Interviewer: The target is a hydrogenase maturation protease from Eubacteriales, possibly one domain of it.

Target sequence: MIRIIGIGNRVMGDDGVALKVLEEIQDKIKLINEDIEIIIGETDFIYCLNKINDNDFIIIVDSTCFDLKPGKVTLLSFEQARQYLNRPASQHQFSLVNIITAYRKSIKGCIIGIEVFNLDFGLNLSNVLISRFDEICNKVLNNIKNILENIEAGEYNA

Starting minibinder sequence: SRSVRRLYSAVDRLIRKHRRSPDDEVFANVYAELEGNIVYVRIEVYRIIPGGVQGLEVVNIILR

Co-folded model of the target and the binder:
């Protein structure tokens, strides 16, 4: 089964961007494939783990701090994401990937990352991400469409 | 911000406190809520074990 999991903290500014994007586009995703489960996991990794089964394909949508242009959407394999876990700028990034692969070793998936402008306590996205929000949503949706097409074609890499 | 950096440092210290080896999968769930100008943070530390997760520590902190 294909599961899309949103990760982020709603009270830490741009760290909530993945959640807001998924909430905006979830109906469009269901129109593409109604059997996709969309999980708004926030920061509850145990909740996310309990939803995942061994033969699932997992698409994680999360924020990134890669010093890229704010709002840039990046597609990463689980292997690529694990390479960033031990770097100072990414200590708290992609923890769910490491947890999933330790818990369910055969699981397949990828990450769609959304570059933040800043992280601070607050309920709102930065003005930079607000101004680019529709663009970001379209890019994330297009990445999801391409991933789904590759899965249907028997290709498991993005 | 200084408060966000202090949070990340606290989480990192809690994970390192419990990690027994590089292969020990220790992680934290971090919950934060705003009430006015006060941030209430709950940090729950876990270890991945065969068949599930083991709870290790819960820390509650208050940030301005």
């Amino acid at each position: 089964m294909i599961r899309i999991i949103g990760i982020g903290n709603r009270v830490m500014g741009d760290d909530g961007v993945a959640l807001k994007v998924l909430e905006e586009i979830q109906d469009k995703i269901k129109l593409i494939n109604e059997d996709i489960e969309i999980i708004i996991g926030e920061t509850d990794f145990i909740y996310c783990l309990n939803k995942i089964n061994d033969n699932d394909f997992i698409i994680i949508v999360d924020s990134t701090c890669f010093d890229l242009k704010p709002g840039k959407v990046t597609l990463l394999s689980f292997e690529q994401a694990r390479q960033y876990l031990n770097r100072p700028a990414s200590q708290h990034q992609f923890s769910l990937v490491n947890i999933i692969t330790a818990y369910r070793k055969s699981i397949k998936g990828c990450i769609i990352g959304i570059e933040v402008f800043n992280l601070d306590f607050g309920l709102n996205l930065s003005n930079v991400l607000i101004s680019r929000f529709d663009e970001i949503c379209n890019k994330v949706l297009n990445n999801i469409k391409n991933i789904l097409e590759n899965i249907e074609a028997g290709e498991y890499n993005a | 911000s200084r408060s966000v950096r202090r949070l990340y440092s606290a989480v990192d210290r809690l994970i390192r406190k419990h990690r027994r080896s590089p292969d020990d999968e220790v992680f934290a769930n971090v919950y934060a809520e705003l009430e006015g100008n006060i941030v209430y943070v709950r940090i729950e530390v876990y270890r991945i074990i065969p068949g599930g997760v083991q709870g290790l520590e819960v820390v509650n902190i208050i940030l301005r």

Where does the binder sit?

Designer: Its helix faces target loops bearing Met12 and Phe121. Its first strand runs past target Thr43 and Asp44, and its sheet reaches helices bearing target Ile46, Ile99 and Ala102. Every structure and binding effect here is a computational prediction, not a measurement.

Interviewer: Evaluate the effect of F27D+N29D on affinity.

Designer: Predicted affinity decreases sharply. On the binder's first strand, Phe27 starts against target Phe45, Ile46 and Ile99, and Asn29 against target Asp44. With both replaced, the binder has no reliable placement. Negative charge probably suits neither a greasy patch nor an acidic neighbour.

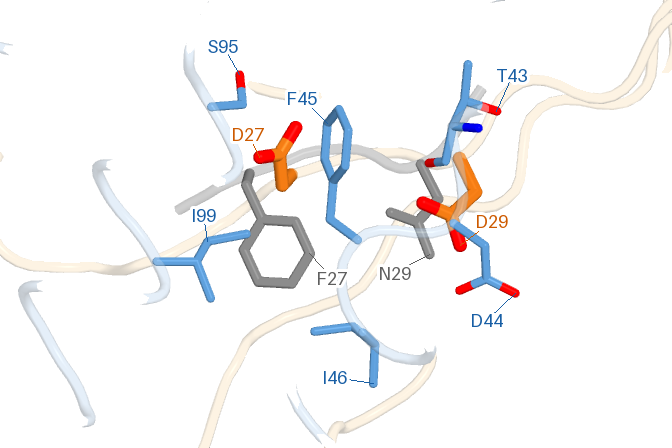
F27D+N29D near target Asp44, Phe45, Ile46 and Ile99, with old side chains gray, new ones orange and target residues blue. Only one of the repeated predictions is pictured each time, with dashes for its possible hydrogen bonds; the text goes by what most predictions agree on, which may be fewer bonds.

Interviewer: If we make I48E instead, do we lose affinity?

Designer: Yes, predicted affinity falls steeply. Binder Ile48, on the second strand, rests on target Ile99, whereas glutamate leaves the docking uncertain. Burying a charge there is probably costly.

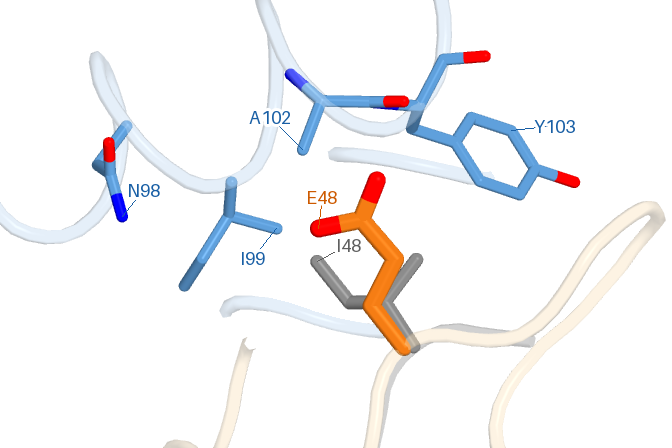
I48E laid onto the earlier pose, near target Ile99, Ala102 and Tyr103.

Interviewer: In the model, does Y31F tighten or loosen the complex?

Designer: It tightens the modelled complex greatly. On the binder's first strand, Tyr31 hydrogen-bonds to target Asp44, while Phe31 simply lies against it. The hydroxyl may cost more to strip of water than its bond repays. This becomes the best design so far.

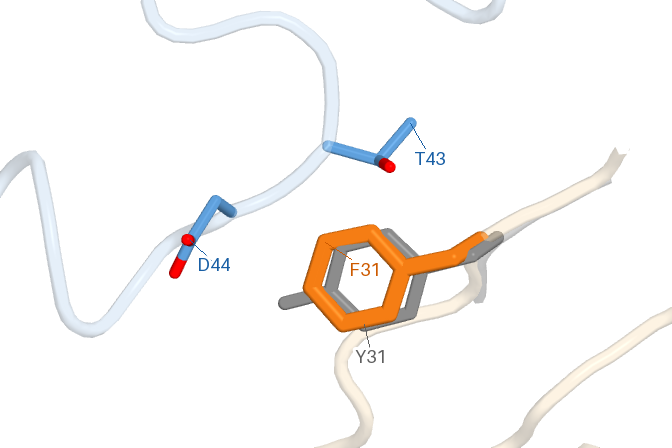
Y31F beside target Thr43 and Asp44.

Interviewer: What does adding F27G do to affinity?

Designer: Predicted affinity decreases greatly. Glycine removes the ring covering target Phe45, Ile46 and Ile99, and no dependable binding arrangement remains. It may also make the binder's strand too flexible.

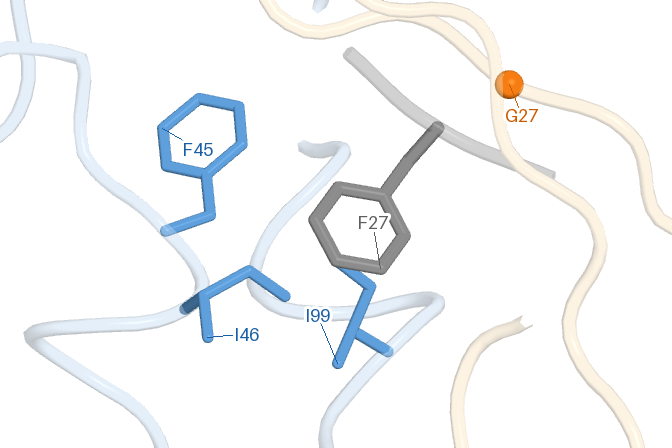
F27G opposite target Phe45, Ile46 and Ile99.

Interviewer: Do we lose affinity with E25Q?

Designer: No, predicted affinity is about the same, and the replacement is not carried forward. Both side chains in this binder loop touch target Ala102. Glutamine adds a hydrogen bond to target Asn98, apparently worth little.

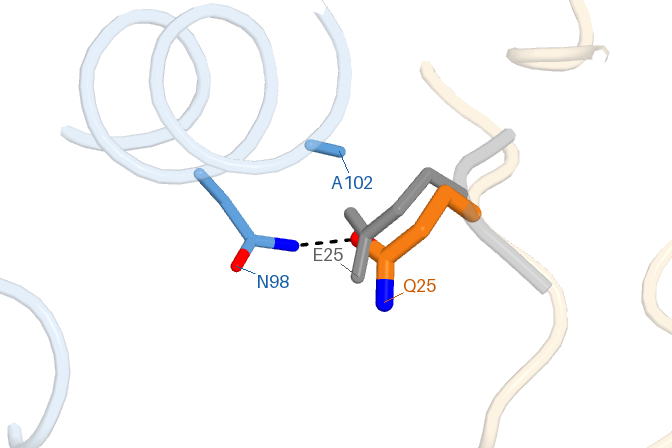
E25Q near target Asn98 and Ala102.

Interviewer: Does F31V tighten or loosen the complex?

Designer: It loosens the computed complex considerably. Binder Phe31 lies against target Asp44, but valine only grazes target Thr43. Binder Asn29 also loses its hydrogen bond to that aspartate. Valine seems too short to stand in for the ring.

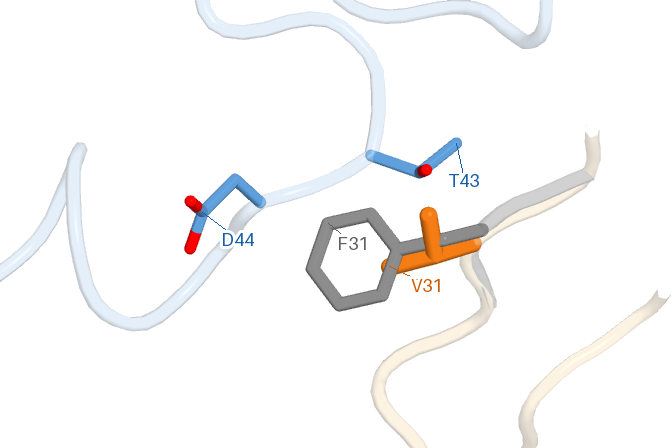
F31V beside target Thr43 and Asp44.

Interviewer: Evaluate Y46W+V53M.

Designer: Predicted affinity decreases. On the binder's second strand, Trp46 meets target Ile46 as tyrosine does. On the third, Met53 keeps target Ile46 but trades target Tyr103 for Leu49. The larger pair may fit less well, though neither can be blamed individually.

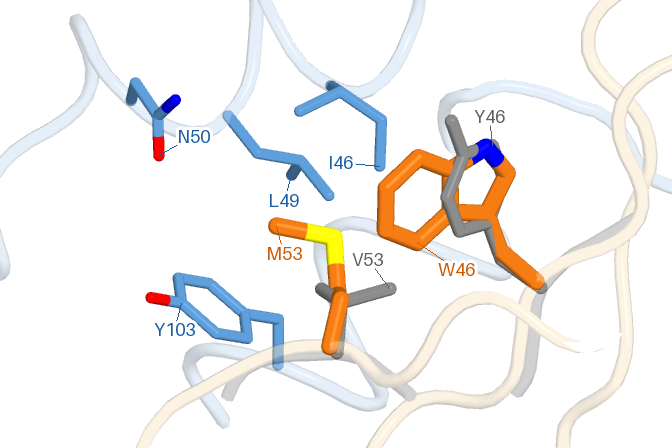
Y46W+V53M near target Ile46, Leu49 and Tyr103.

Interviewer: If we make V39N+Y46G, do we lose affinity?

Designer: Yes, predicted affinity falls a long way. Binder Val39 and Tyr46, both on the second strand, contact target Phe121 and Ile46 respectively. With one made polar and the other stripped away, the binder's position becomes uncertain, plausibly because both hydrophobic patches lose cover.

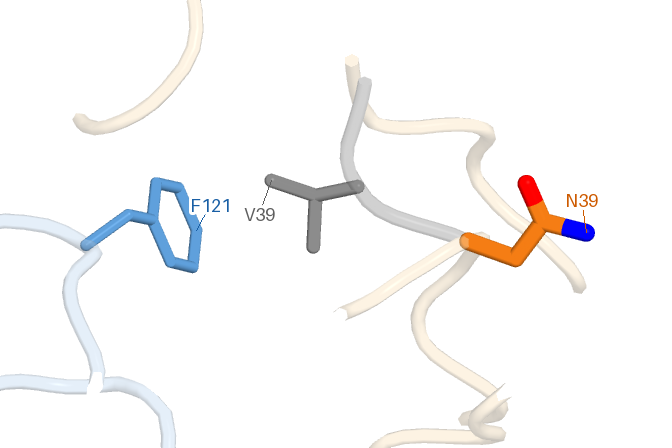
V39N laid onto the earlier pose, near target Phe121.

Interviewer: Is the complex tighter or looser with Y8T+V53M?

Designer: Much looser, in the model. Tyr8 on the binder's helix leans on target Met12, whereas threonine makes no lasting contact. Binder Met53 again exchanges target Tyr103 for Leu49, and binder Asn29 lets go of target Asp44. Losing the ring may matter, but either replacement could contribute.

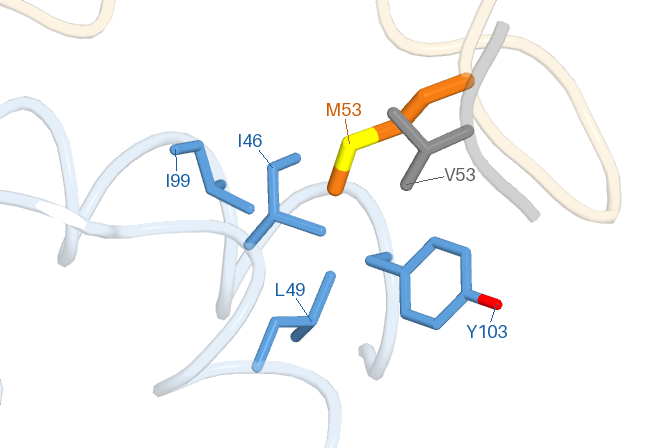
V53M among target Ile46, Leu49, Ile99 and Tyr103.

Interviewer: How does Y8R+N29R affect affinity?

Designer: Predicted affinity decreases sharply. Binder Tyr8 covers target Met12, and binder Asn29 hydrogen-bonds to target Asp44 and the backbone of target Phe45. The arginines yield no trustworthy docking. Despite the nearby acid, a long cation may be a poor substitute for compact asparagine.

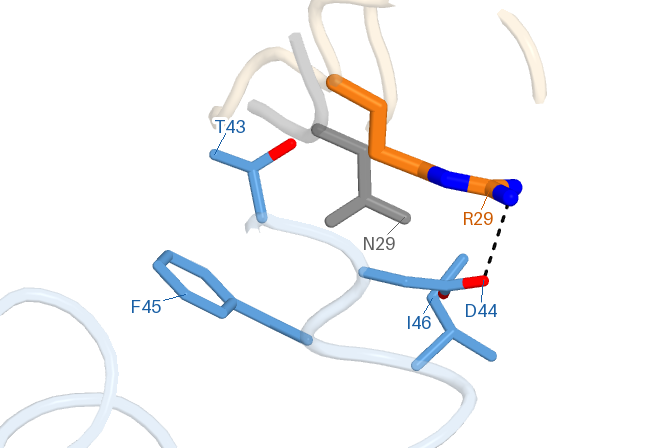
N29R near target Thr43, Asp44, Phe45 and Ile46.

Interviewer: Do we lose affinity with S3Y+V39L?

Designer: Yes, predicted affinity drops steeply. Ser3 in the binder's helix and Val39 in its sheet both touch target Phe121, and the new pair leaves the placement unresolved. Enlarging both may overcrowd that ring.

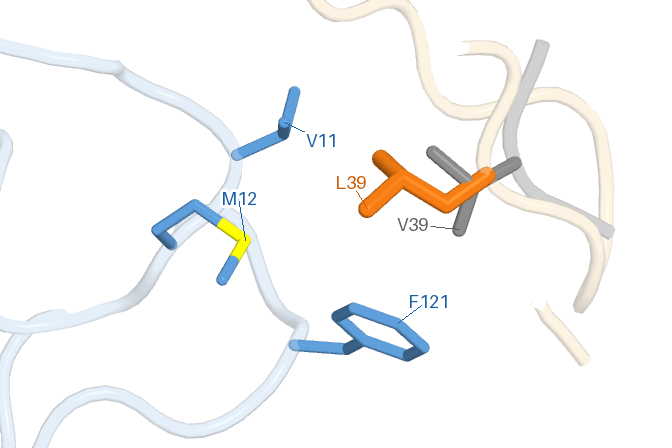
V39L near target Val11, Met12 and Phe121.

Interviewer: Does S3L+Y8W tighten or loosen the complex?

Designer: It tightens the modelled complex, and both replacements are carried forward. Binder Leu3 offers target Phe121 a greasier partner than serine, and binder Trp8 keeps target Met12 while also reaching His92. Binder Leu7 gains target Met12, and binder Leu34 gains target Phe121 and Leu123. The pair probably buries more nonpolar surface.

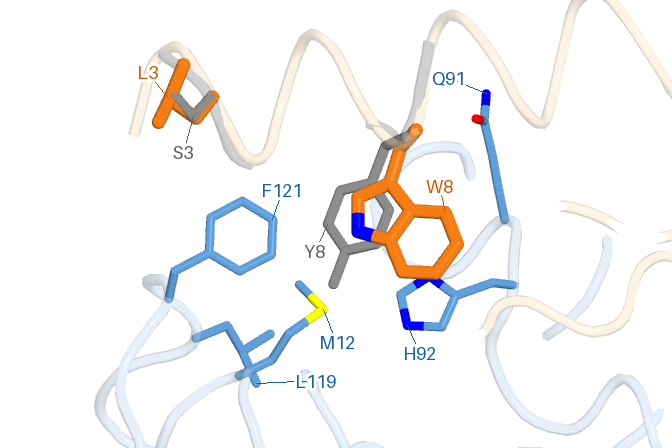
S3L+Y8W near target Met12, His92 and Phe121.

Interviewer: Evaluate E25I+F31I on that design.

Designer: Predicted affinity decreases. Binder Ile25 only brushes target Ala102, which glutamate rests against. Binder Ile31 gives up the ring's contact with target Asp44 and scarcely reaches Thr43. That resembles valine, suggesting that branched aliphatic side chains fit position 31 poorly.

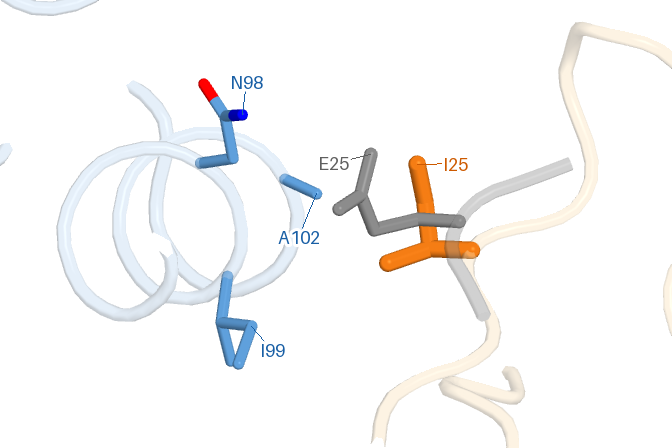
E25I near target Asn98, Ile99 and Ala102.

Interviewer: If we make V4L+D12R, do we lose affinity?

Designer: Yes, predicted affinity falls greatly. In the binder's helix, Val4 nestles among target Met12, Asp120 and Phe121, while Asp12 merely skims target Gln91. After the replacements, the model cannot place the binder reliably. Leucine may overfill a snug spot, though arginine could also be responsible.

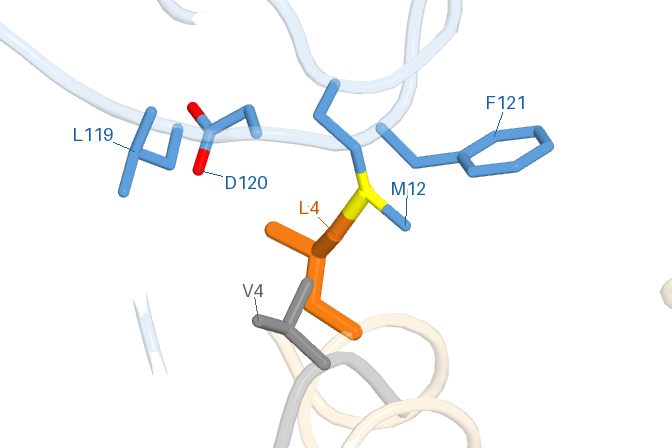
V4L among target Met12, Asp120 and Phe121.

Interviewer: Is the complex tighter or looser with Y46F+I48F?

Designer: The computed complex is far looser. Binder position 46 still meets target Ile46, and position 48 still meets target Ala102 and Tyr103. Elsewhere, binder Glu25, Phe27 and Leu34 lose target Ala102, Phe45 and Phe121 respectively. The new pair may shift how the sheet sits.

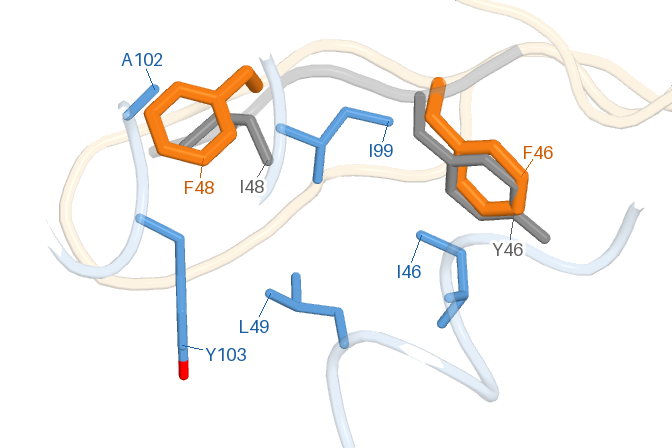
Y46F+I48F near target Ile46, Ala102 and Tyr103.

Interviewer: What is the effect of L7F+D12N?

Designer: There is no discernible effect on predicted affinity, so neither is kept. Binder Phe7 contacts target Met12 and Phe121 just as leucine does. Binder Asn12 gains a hydrogen bond to target His92, but binder Leu63 loses target Phe121. These changes may cancel.

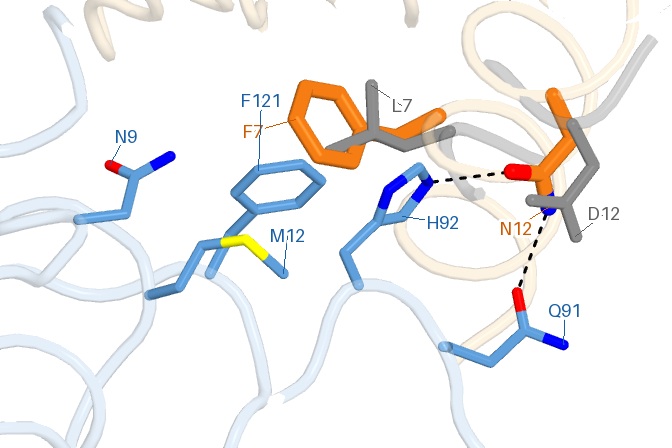
L7F+D12N near target Met12, Gln91, His92 and Phe121.

Interviewer: Do we lose affinity with L3M+E25V?

Designer: No, we gain predicted affinity, making this the best design so far. Binder Met3 still lies on target Phe121 and binder Val25 on target Ala102, so the contacts do not explain the gain. Flexible methionine and nonpolar valine may together fit those surfaces more closely.

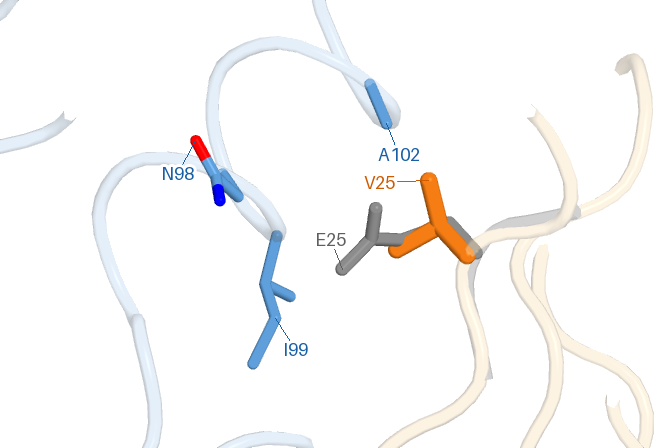
E25V near target Asn98, Ile99 and Ala102.

Interviewer: Does S1Y+A32M tighten or loosen that complex?

Designer: It loosens the modelled complex. At the binder's tip, Tyr1 leans on target Asp120 but lacks the backbone hydrogen bond seen with serine. On its first strand, Ala32 hardly reaches target Asn9 and Val11, whereas methionine presses on both, plus target Met12 and Phe121. Crowding or the lost bond may outweigh the added contact.

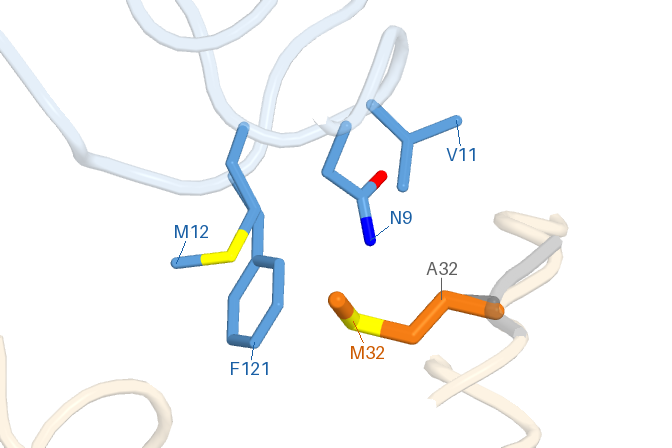
A32M among target Asn9, Val11, Met12 and Phe121.

Interviewer: Evaluate R16E+V39I.

Designer: Predicted affinity is essentially unchanged, and neither replacement is kept. Position 16 in the binder's helix has no lasting target contact with either charge. Binder Ile39 meets target Phe121 as valine does, perhaps because both branch close to the backbone.

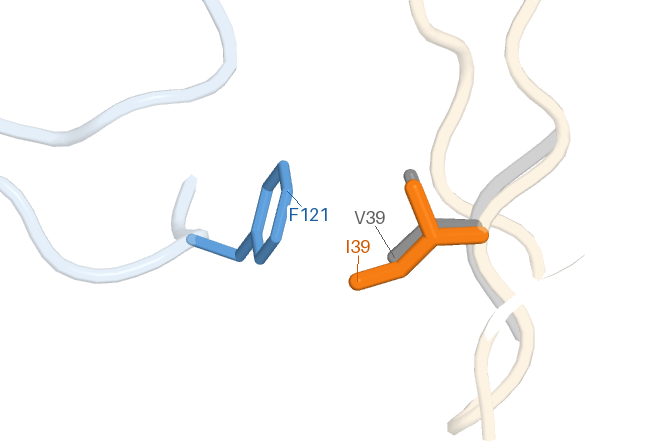
V39I beside target Phe121.

Interviewer: Which design is best overall?

Designer: The one carrying S3M+Y8W+E25V+Y31F relative to the start. It is predicted to bind far better, with a confidently modelled interface.

Final sequence: SRMVRRLWSAVDRLIRKHRRSPDDVVFANVFAELEGNIVYVRIEVYRIIPGGVQGLEVVNIILR

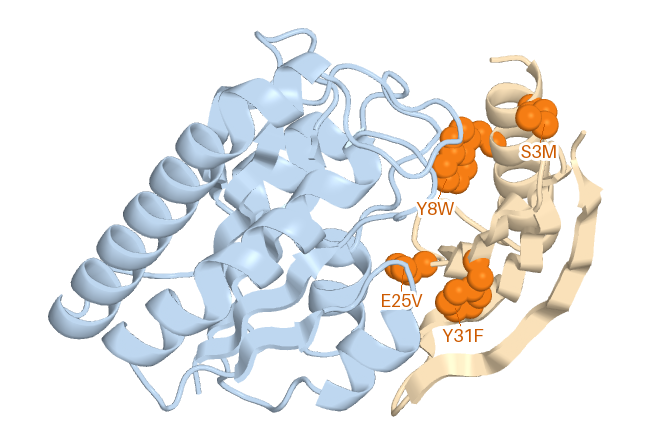
The whole final complex, with the target pale blue, the binder pale orange and side chains that differ from the start as orange spheres.

Interviewer: What does this target want from a binder?

Designer: The predictions favor nonpolar cover on two patches, joined by a closely fitted strand. Around target Met12 and Phe121, they favor binder Met3 and Trp8, each assessed alongside another replacement, supported by Leu7 and Leu34. Compact Val4, and valine or isoleucine at binder position 39, complete that patch.

Along target Thr43 to Phe45, they favor hydrogen bonds from binder Asn29 and the Val30 backbone. Phenylalanine at binder position 31 is the clearest single gain, outranking both tyrosine and valine.

On the target helices, they favor binder Phe27 and Ile48, with Val25, Tyr46 and Val53 around them. They argue against removing the ring at binder position 27, putting acidic side chains into that hydrophobic patch, or adding bulk where the fit already looks snug. An extra contact or hydrogen bond alone does not ensure higher predicted affinity.